Q: A phenylalanine on the target, an S-adenosyl-L-methionine methyltransferase from Pseudomonadota, sits beside a helix rich in alanine. How does this minibinder meet that surface?

Target: MSRLDSAIRRLEAQRACLDVACTAVAAVPGVILEAGLGNGRTYDHLRSRLPGREIFVFDRQVDAHPDCIPDAAHLFLGDLFDRLPDAIARLGRTAALIHSDIGTGEPGRNACVAAALAPLYARLLVPGGVLASDQAMPAATWTALPLPAGVPTGRYFLYRAGD

Starting binder: HSDEMIREFMDNMIEVGEHLLDSASLESVFEFAMEFFEDEEEREAFREVREEILEEGDDDDDDTEEFIEALRRLREAVREILRAKEERRRHHQ

Predicted complex (target, then binder):
């Protein structure tokens, strides 16, 4: 499998999981939070699938295409561990969907970051809200959702928040 | 807010660590947790705890029970470091 084939497979899995998440929260009121803007690909996808939903973005820097940059009122620029508490204070429990795209080439650190982020995300998700994550984030109050066909176990993770 | 975050991190890591064992190691937990301490005194105290726990580890590092017990010991050490920090703050007021 080429590096190009691997990249396509990852993007296909990400899109498929985001599509499931968007369908799952179609009737759930609330905002969308995206941790990790990157080049803006998933931000653009989310606004196309849930038009009219308010989307807040978290990133340390803005490197996305100009068309995929939210306005300043919807950017939490800085360290995620500083900005998520700011979002909790400002927004409270209002997120219908959180997309968390935090992974690096360091799996051990990624797991620690995920374990530290899970409690913060739990304070933002509404009951019935969905977390879509590139990292495992098991929590006692979250139920893992089935992955769509063609997405291998461990490639992406979907959770629904309980009451 | 850093103090509260490391407490919550340690609690959650213990609660769900068996599900993350394939990705996280005790060393990666120490490296990440170090990022939450702002004070050099706290970092030095944490390094001493790190050395003690790592030196006491045995050859079966992938044993889930040993990993979780090491995390519990680390959490208690974090709590003691934070308690000492709070005591110093109160004495300077």
């Amino acid at each position: 499998m080429s590096r190009l084939d691997s990249a396509i497979r990852r993007l296909e899995a990400q899109r498929a999981c985001l599509d499931v998440a968007c369908t799952a929260v179609a009737a759930v009121p609330g905002v969308i939070l995206e941790a990790g803007l990157g080049n803006g690909r998933t931000y653009d996808h989310l606004r196309s699938r849930l038009p009219g939903r308010e989307i807040f973005v978290f990133d340390r820097q803005v490197d996305a295409h100009p068309d995929c940059i939210p306005d300043a009122a919807h950017l939490f620029l800085g360290d995620l561990f500083d900005r998520l508490p700011d979002a909790i204070a400002r927004l409270g429990r209002t997120a219908a969907l959180i997309h968390s795209d935090i992974g690096t080439g360091e799996p051990g650190r990624n797991a620690c970051v995920a374990a530290a982020l899970a409690p913060l995300y739990a304070r933002l998700l509404v009951p019935g809200g969905v977390l879509a994550s590139d990292q495992a984030m098991p929590a006692a109050t979250w139920t893992a959702l089935p992955l769509p066909a063609g997405v291998p176990t461990g490639r992406y993770f979907l959770y629904r928040a309980g009451d | 807010h850093s103090d509260e975050m490391i407490r919550e991190f340690m609690d959650n890591m213990i609660e769900v660590g068996e599900h993350l064992l394939d990705s996280a190691s005790l060393e990666s937990v120490f490296e990440f947790a170090m990022e939450f301490f702002e004070d050099e005194e706290e970092r030095e105290a944490f390094r001493e705890v790190r050395e003690e726990i790592l030196e006491e580890g045995d050859d079966d590092d992938d044993d889930t029970e040993e990993f979780i017990e090491a995390l519990r010991r680390l959490r208690e050490a974090v709590r003691e470091i934070l308690r000492a920090k709070e005591e110093r703050r109160r004495h300077h007021q």

A: With its first two helices, which lie against the phenylalanine, F81, and the stretch from G108 to R123. All structures and binding outcomes here are computed, not measured. Residues mentioned with numbers below 50 are the binder's, and the rest are the target's. Each candidate is compared with the reference, the best design so far.

Q: The binder's M5 touches the target's F81 and P85, and H19 rests on P138. Does M5V+H19E weaken or strengthen the association?

A: It is predicted to strengthen it, and this becomes the reference. V5 keeps only F81, while E19 stays on P138. The contacts don't explain the gain, and neither mutation can be credited alone.

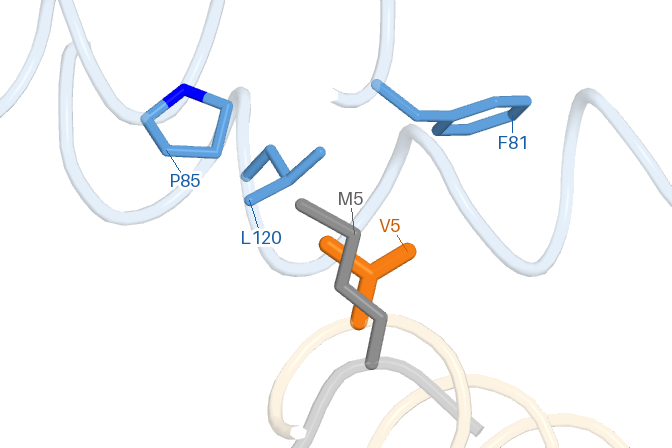
M5V near F81, P85 and L120, with the old side chain gray, the new one orange and target residues blue. Each close-up shows one of several predicted models, with close polar atoms joined by dashes; only those that persist from model to model count as bonds in the text.

Q: F9 lies against C112, A115 and A116, L20 against A136 and P138, and S23 shares a backbone hydrogen bond with G108. Does F9L+L20V+S23Q make the binder stick better?

A: No, predicted binding is worse, so the reference stands. L9 reaches only A116, V20 has no lasting contact, and Q23 just grazes P107, G108 and A111. The smaller side chains at 9 and 20 may cover the target less well.

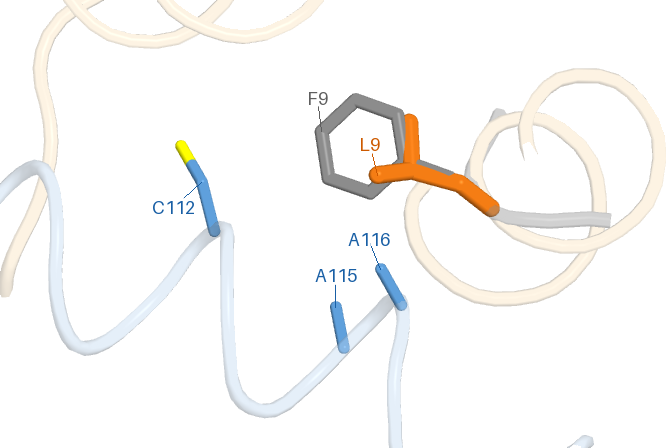
F9L beside the target's C112, A115 and A116.

Q: With F9 back on that patch and M13 touching A115, what does F9Y+M13Q do to affinity?

A: It lowers predicted affinity sharply and is dropped. No reliable bound arrangement emerges. Both mutations bring polar groups to a nonpolar surface, which is plausibly costly.

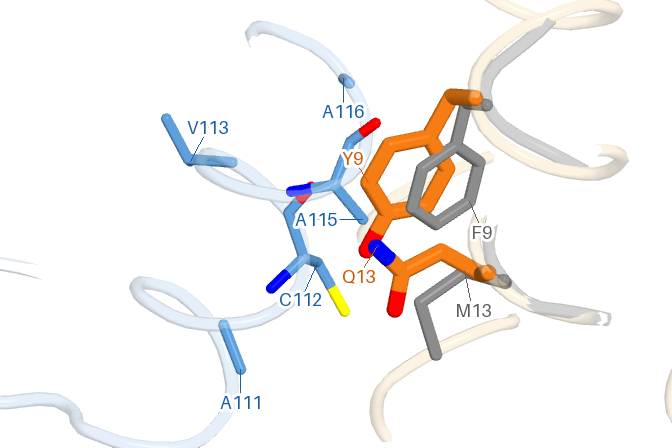
F9Y+M13Q laid onto the earlier design's pose, with the target's A111, C112, V113, A115 and A116.

Q: V5 touches F81, near F9's patch. Explain what V5S+F9W does to binding.

A: It is expected to impair binding severely and is not kept. The binder cannot be placed with confidence. Serine offers F81 less nonpolar surface, and tryptophan may be too bulky against the target helix.

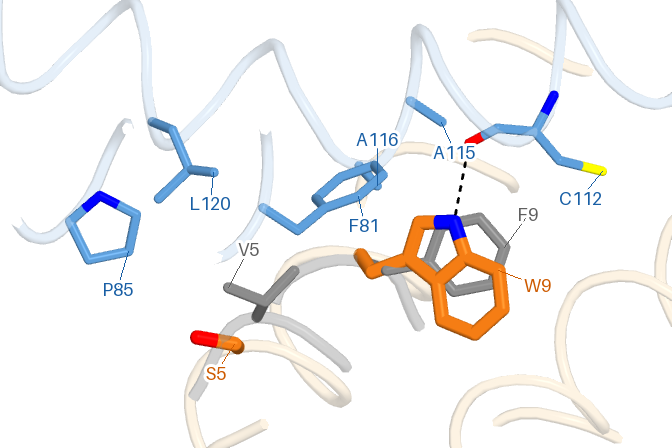
V5S+F9W among the target's F81, P85, C112, A115, A116 and L120.

Q: S28, on the binder's second helix, sits against G108. How would you describe the impact of S28D?

A: Positive, by prediction, and it joins the reference. D28 still meets G108, while L20 loses P138. A carboxylate may suit this spot near the start of a target helix and the positive R109, although no salt bridge appears.

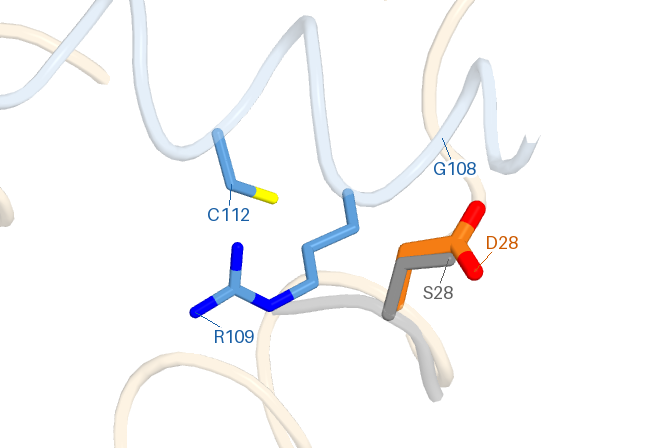
S28D with the target's G108, R109 and C112.

Q: F32 nestles among F81, C112, V113 and A116, adjoining F9's patch, and E35 forms a salt bridge with R109. Does F9R+F32Y+E35A weaken or strengthen the association?

A: It weakens the modelled association greatly, so the reference holds. There is no trustworthy pose to inspect. Burying a charge, adding a hydroxyl and removing the salt bridge could each contribute.

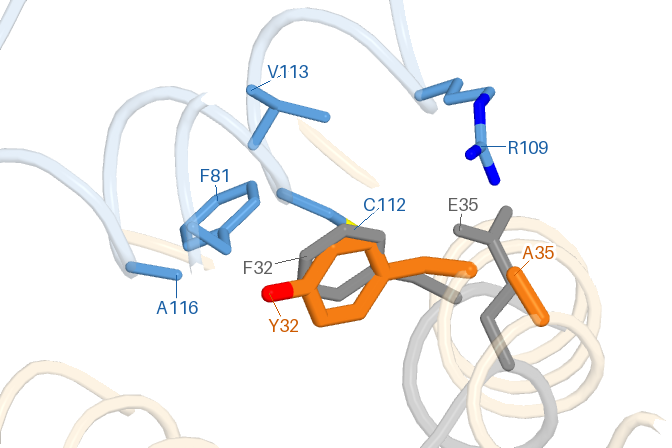
F32Y+E35A beside the target's F81, R109, C112, V113 and A116.

Q: E8 touches P119 and pairs with R123, while I14 and L26 have no stable target contact. Does E8D+I14V+L26M make the binder stick better?

A: Yes, predicted binding improves, and all three are carried forward. The shorter D8 keeps P119 but loses the salt bridge, and V14 and M26 stay off the target. These contacts leave the improvement unexplained.

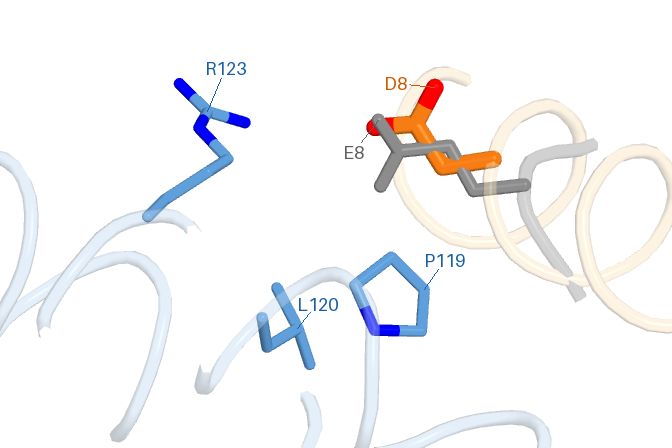
E8D near the target's P119, L120 and R123.

Q: In this reference E4 pairs with R123, E19 touches P138, and F32 spans F81, C112, V113 and A116. What does E4A+E19M+F32V do to affinity?

A: Computed affinity falls steeply, and the candidate is set aside. A4 loses the salt bridge, M19 stays on P138, and V32 reaches only R109 and V113. The binder's N12 also loses P119 and its hydrogen bond to the A115 backbone. Removing the ring and the charge pair may both matter.

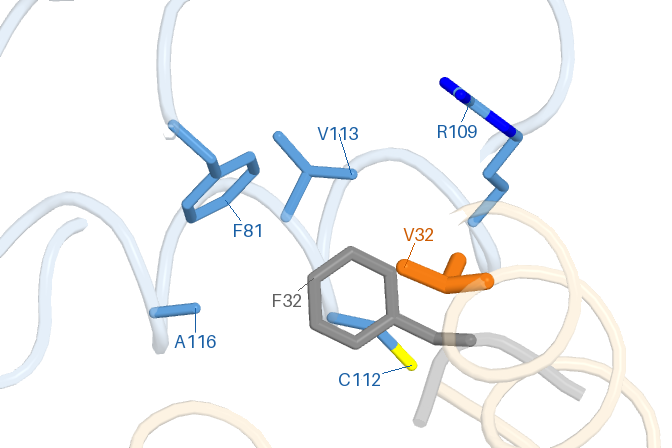
F32V with the target's F81, R109, C112, V113 and A116.

Q: D39 sits in a binder loop with no regular target partner. Explain what D39E does to binding.

A: It leaves predicted binding about the same and is not adopted. E39 also stays clear, so a longer side chain of the same charge probably changes little.

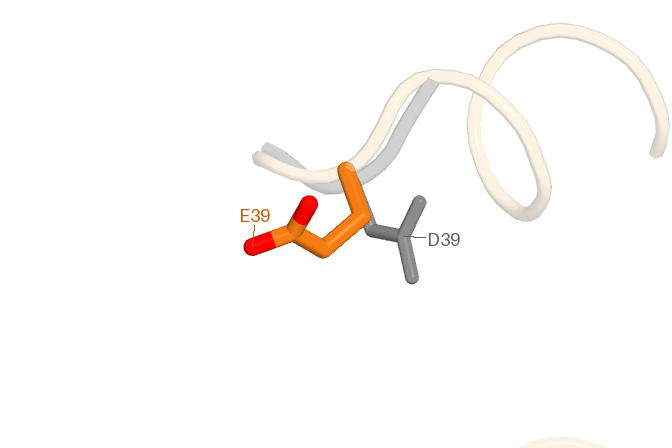
D39E, with no target residue close enough to draw.

Q: A24, in a binder loop, touches G108, and F32 lies between F81 and the target helix. How would you describe the impact of A24E+F32M?

A: Strongly negative, the predictions suggest, so neither is kept. The binder's placement becomes uncertain. Flexible methionine may substitute poorly for a flat ring, or glutamate may crowd G108.

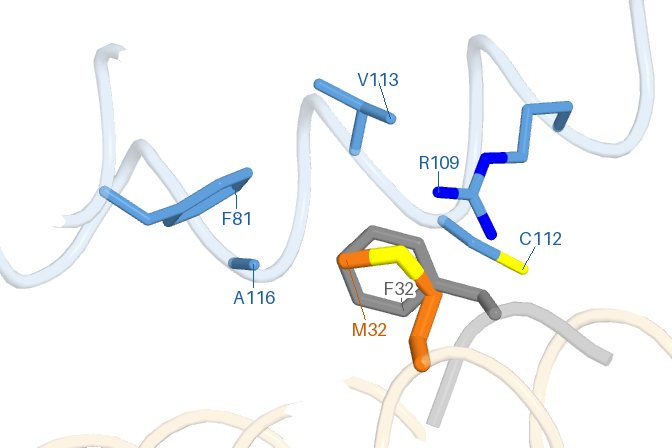
F32M among the target's F81, R109, C112, V113 and A116.

Q: V16 rests on P138, while F46, in the binder's third helix, lies off the interface. Does V16E+F46Y weaken or strengthen the association?

A: It is predicted to weaken it considerably, leaving the reference in place. E16 still meets P138 and Y46 stays away, but N12 loses P119, and the binder's H1 trades D79 and F81 for P85. A charge may sit poorly against proline's nonpolar ring, though Y46 could also disturb the binder's fold.

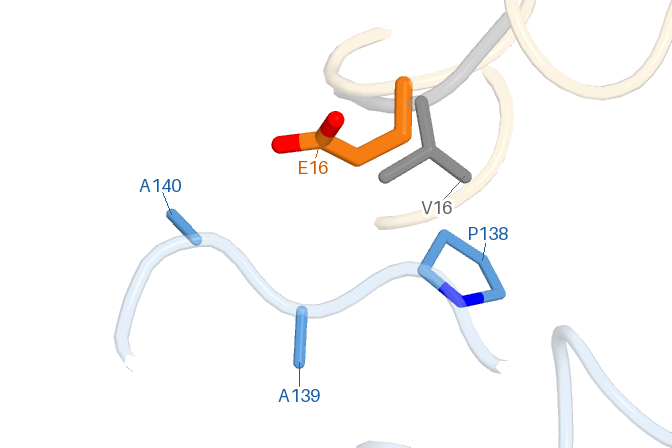
V16E beside the target's P138, A139 and A140.

Q: In the current reference, F9 contacts just A116. Does F9Y alone make the binder stick better?

A: No, computed binding is far worse, and F9 stays. Y9 touches C112, A115 and A116, while M13 loses C112 and H1 its hydrogen bond to D79. Touching more residues need not help: the hydroxyl probably gives up water without finding a partner.

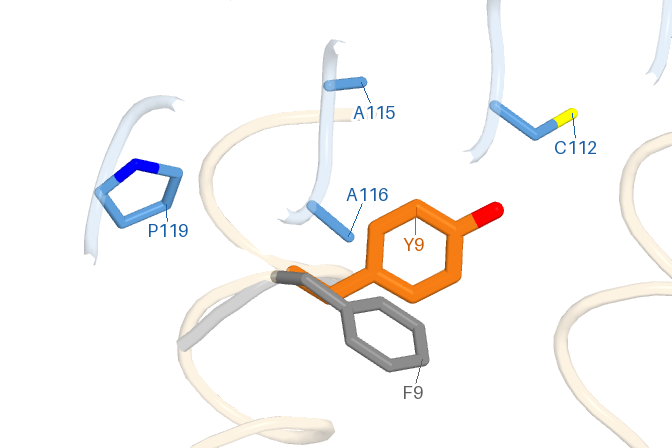
F9Y with the target's C112, A115, A116 and P119.

Q: On the binder's second helix, D28 meets G108, E35 pairs with R109, and F36 touches F81. What does D28Y+E35N+F36V do to affinity?

A: It lowers expected affinity greatly and is discarded. No dependable complex emerges. Losing two negative charges near R109, adding bulk at G108 and shrinking a partner of F81 are all possible causes.

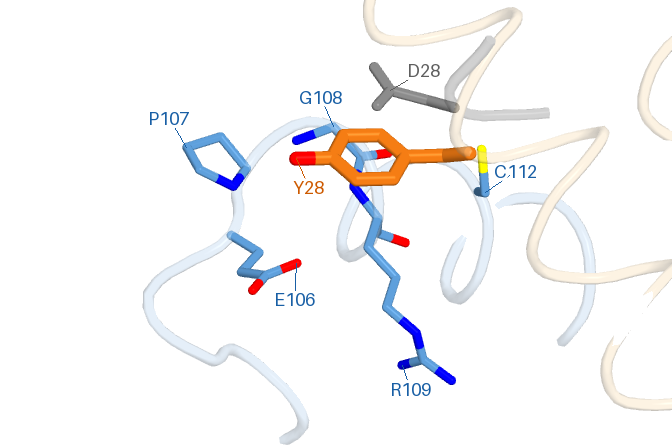
D28Y laid onto the earlier design's pose, with the target's E106, P107, G108, R109 and C112.

Q: E4 pairs with R123, and L20 now rests on A111. Explain what E4Q+L20W does to binding.

A: It badly impairs modelled binding, so the reference is unchanged. Neither new residue holds a target contact, and the binder shifts, with H1 losing D79 and F81, and N12 losing P119. Neutral glutamine cannot form the salt bridge, and tryptophan may not fit.

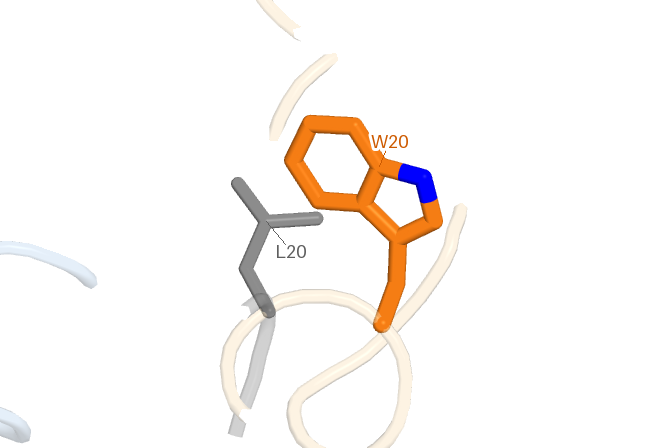
L20W, with the old binder laid onto the new pose and no target residue close enough to draw.

Q: E31 is on the binder's second helix, without a persistent target contact. How would you describe the impact of E31D?

A: Negligible, by prediction, and E31 is retained. D31 finds no partner either, which probably explains why shortening it matters little.

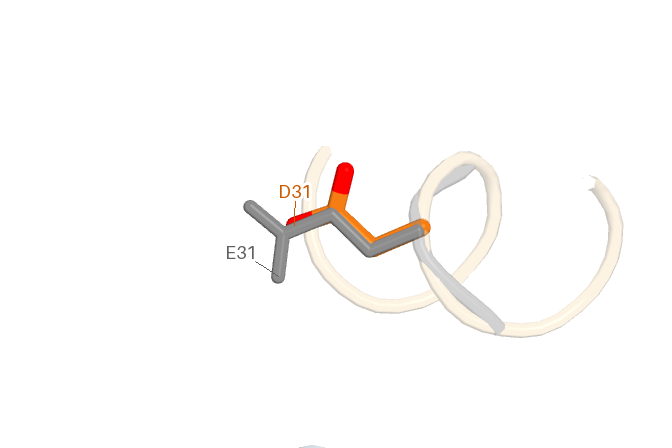
E31D, with no target residue near enough to show.

Q: M13 lies against C112 and A115, and E19 against P138. Does M13I+E19Q weaken or strengthen the association?

A: It is predicted to do neither, and the reference stays. I13 only brushes A115, and Q19 keeps P138. New contacts, F9 with C112 and a hydrogen bond from H1 to D82, may offset the looser packing.

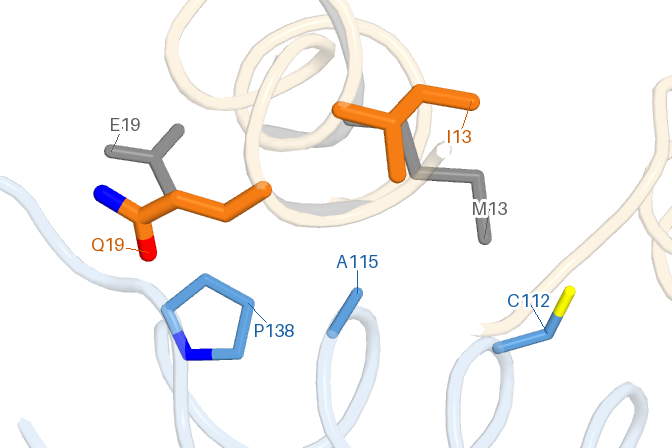
M13I+E19Q with the target's C112, A115 and P138.

Q: Which design comes out best overall?

A: The one carrying M5V+E8D+I14V+H19E+L26M+S28D. It is predicted to bind far better than the start, with a confidently modelled interface.

Final binder: HSDEVIRDFMDNMVEVGEELLDSASMEDVFEFAMEFFEDEEEREAFREVREEILEEGDDDDDDTEEFIEALRRLREAVREILRAKEERRRHHQ

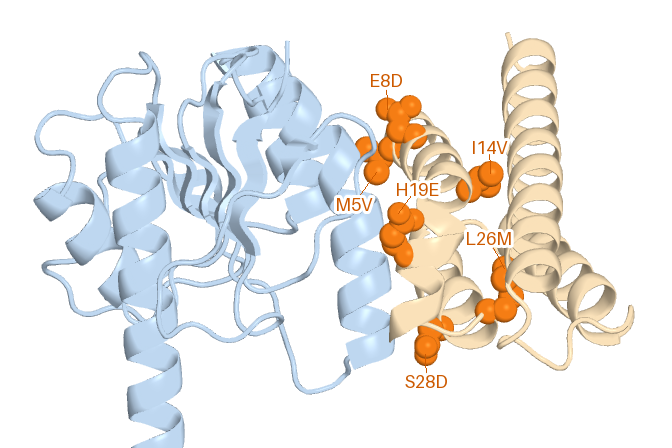
The whole final complex, with the target pale blue, the binder pale orange and side chains that differ from the start as orange spheres.

Q: What does this target want from a binder?

A: The predictions favor a nonpolar center, with the binder's F9 and F32 against the target helix around A116, and V5, F32 and F36 around F81. The case for F9 is clearest, because an added hydroxyl alone is very costly. F32 is only ever replaced alongside other mutations, as are V16 and L20, where modest aliphatic side chains appear suitable.

At the rim, they favor acidic residues near the target's arginines: D28 by G108 and R109, the only gain traced to a single mutation, and less certainly E35 with R109 and E4 with R123. N12 adds a hydrogen bond to the target backbone. Positions 13 and 19 allow some variation, and 31 and 39 accept either acid. The predictions argue against putting polar groups in the center, resizing the rings at 9 and 32, or adding bulk at 20 and 28.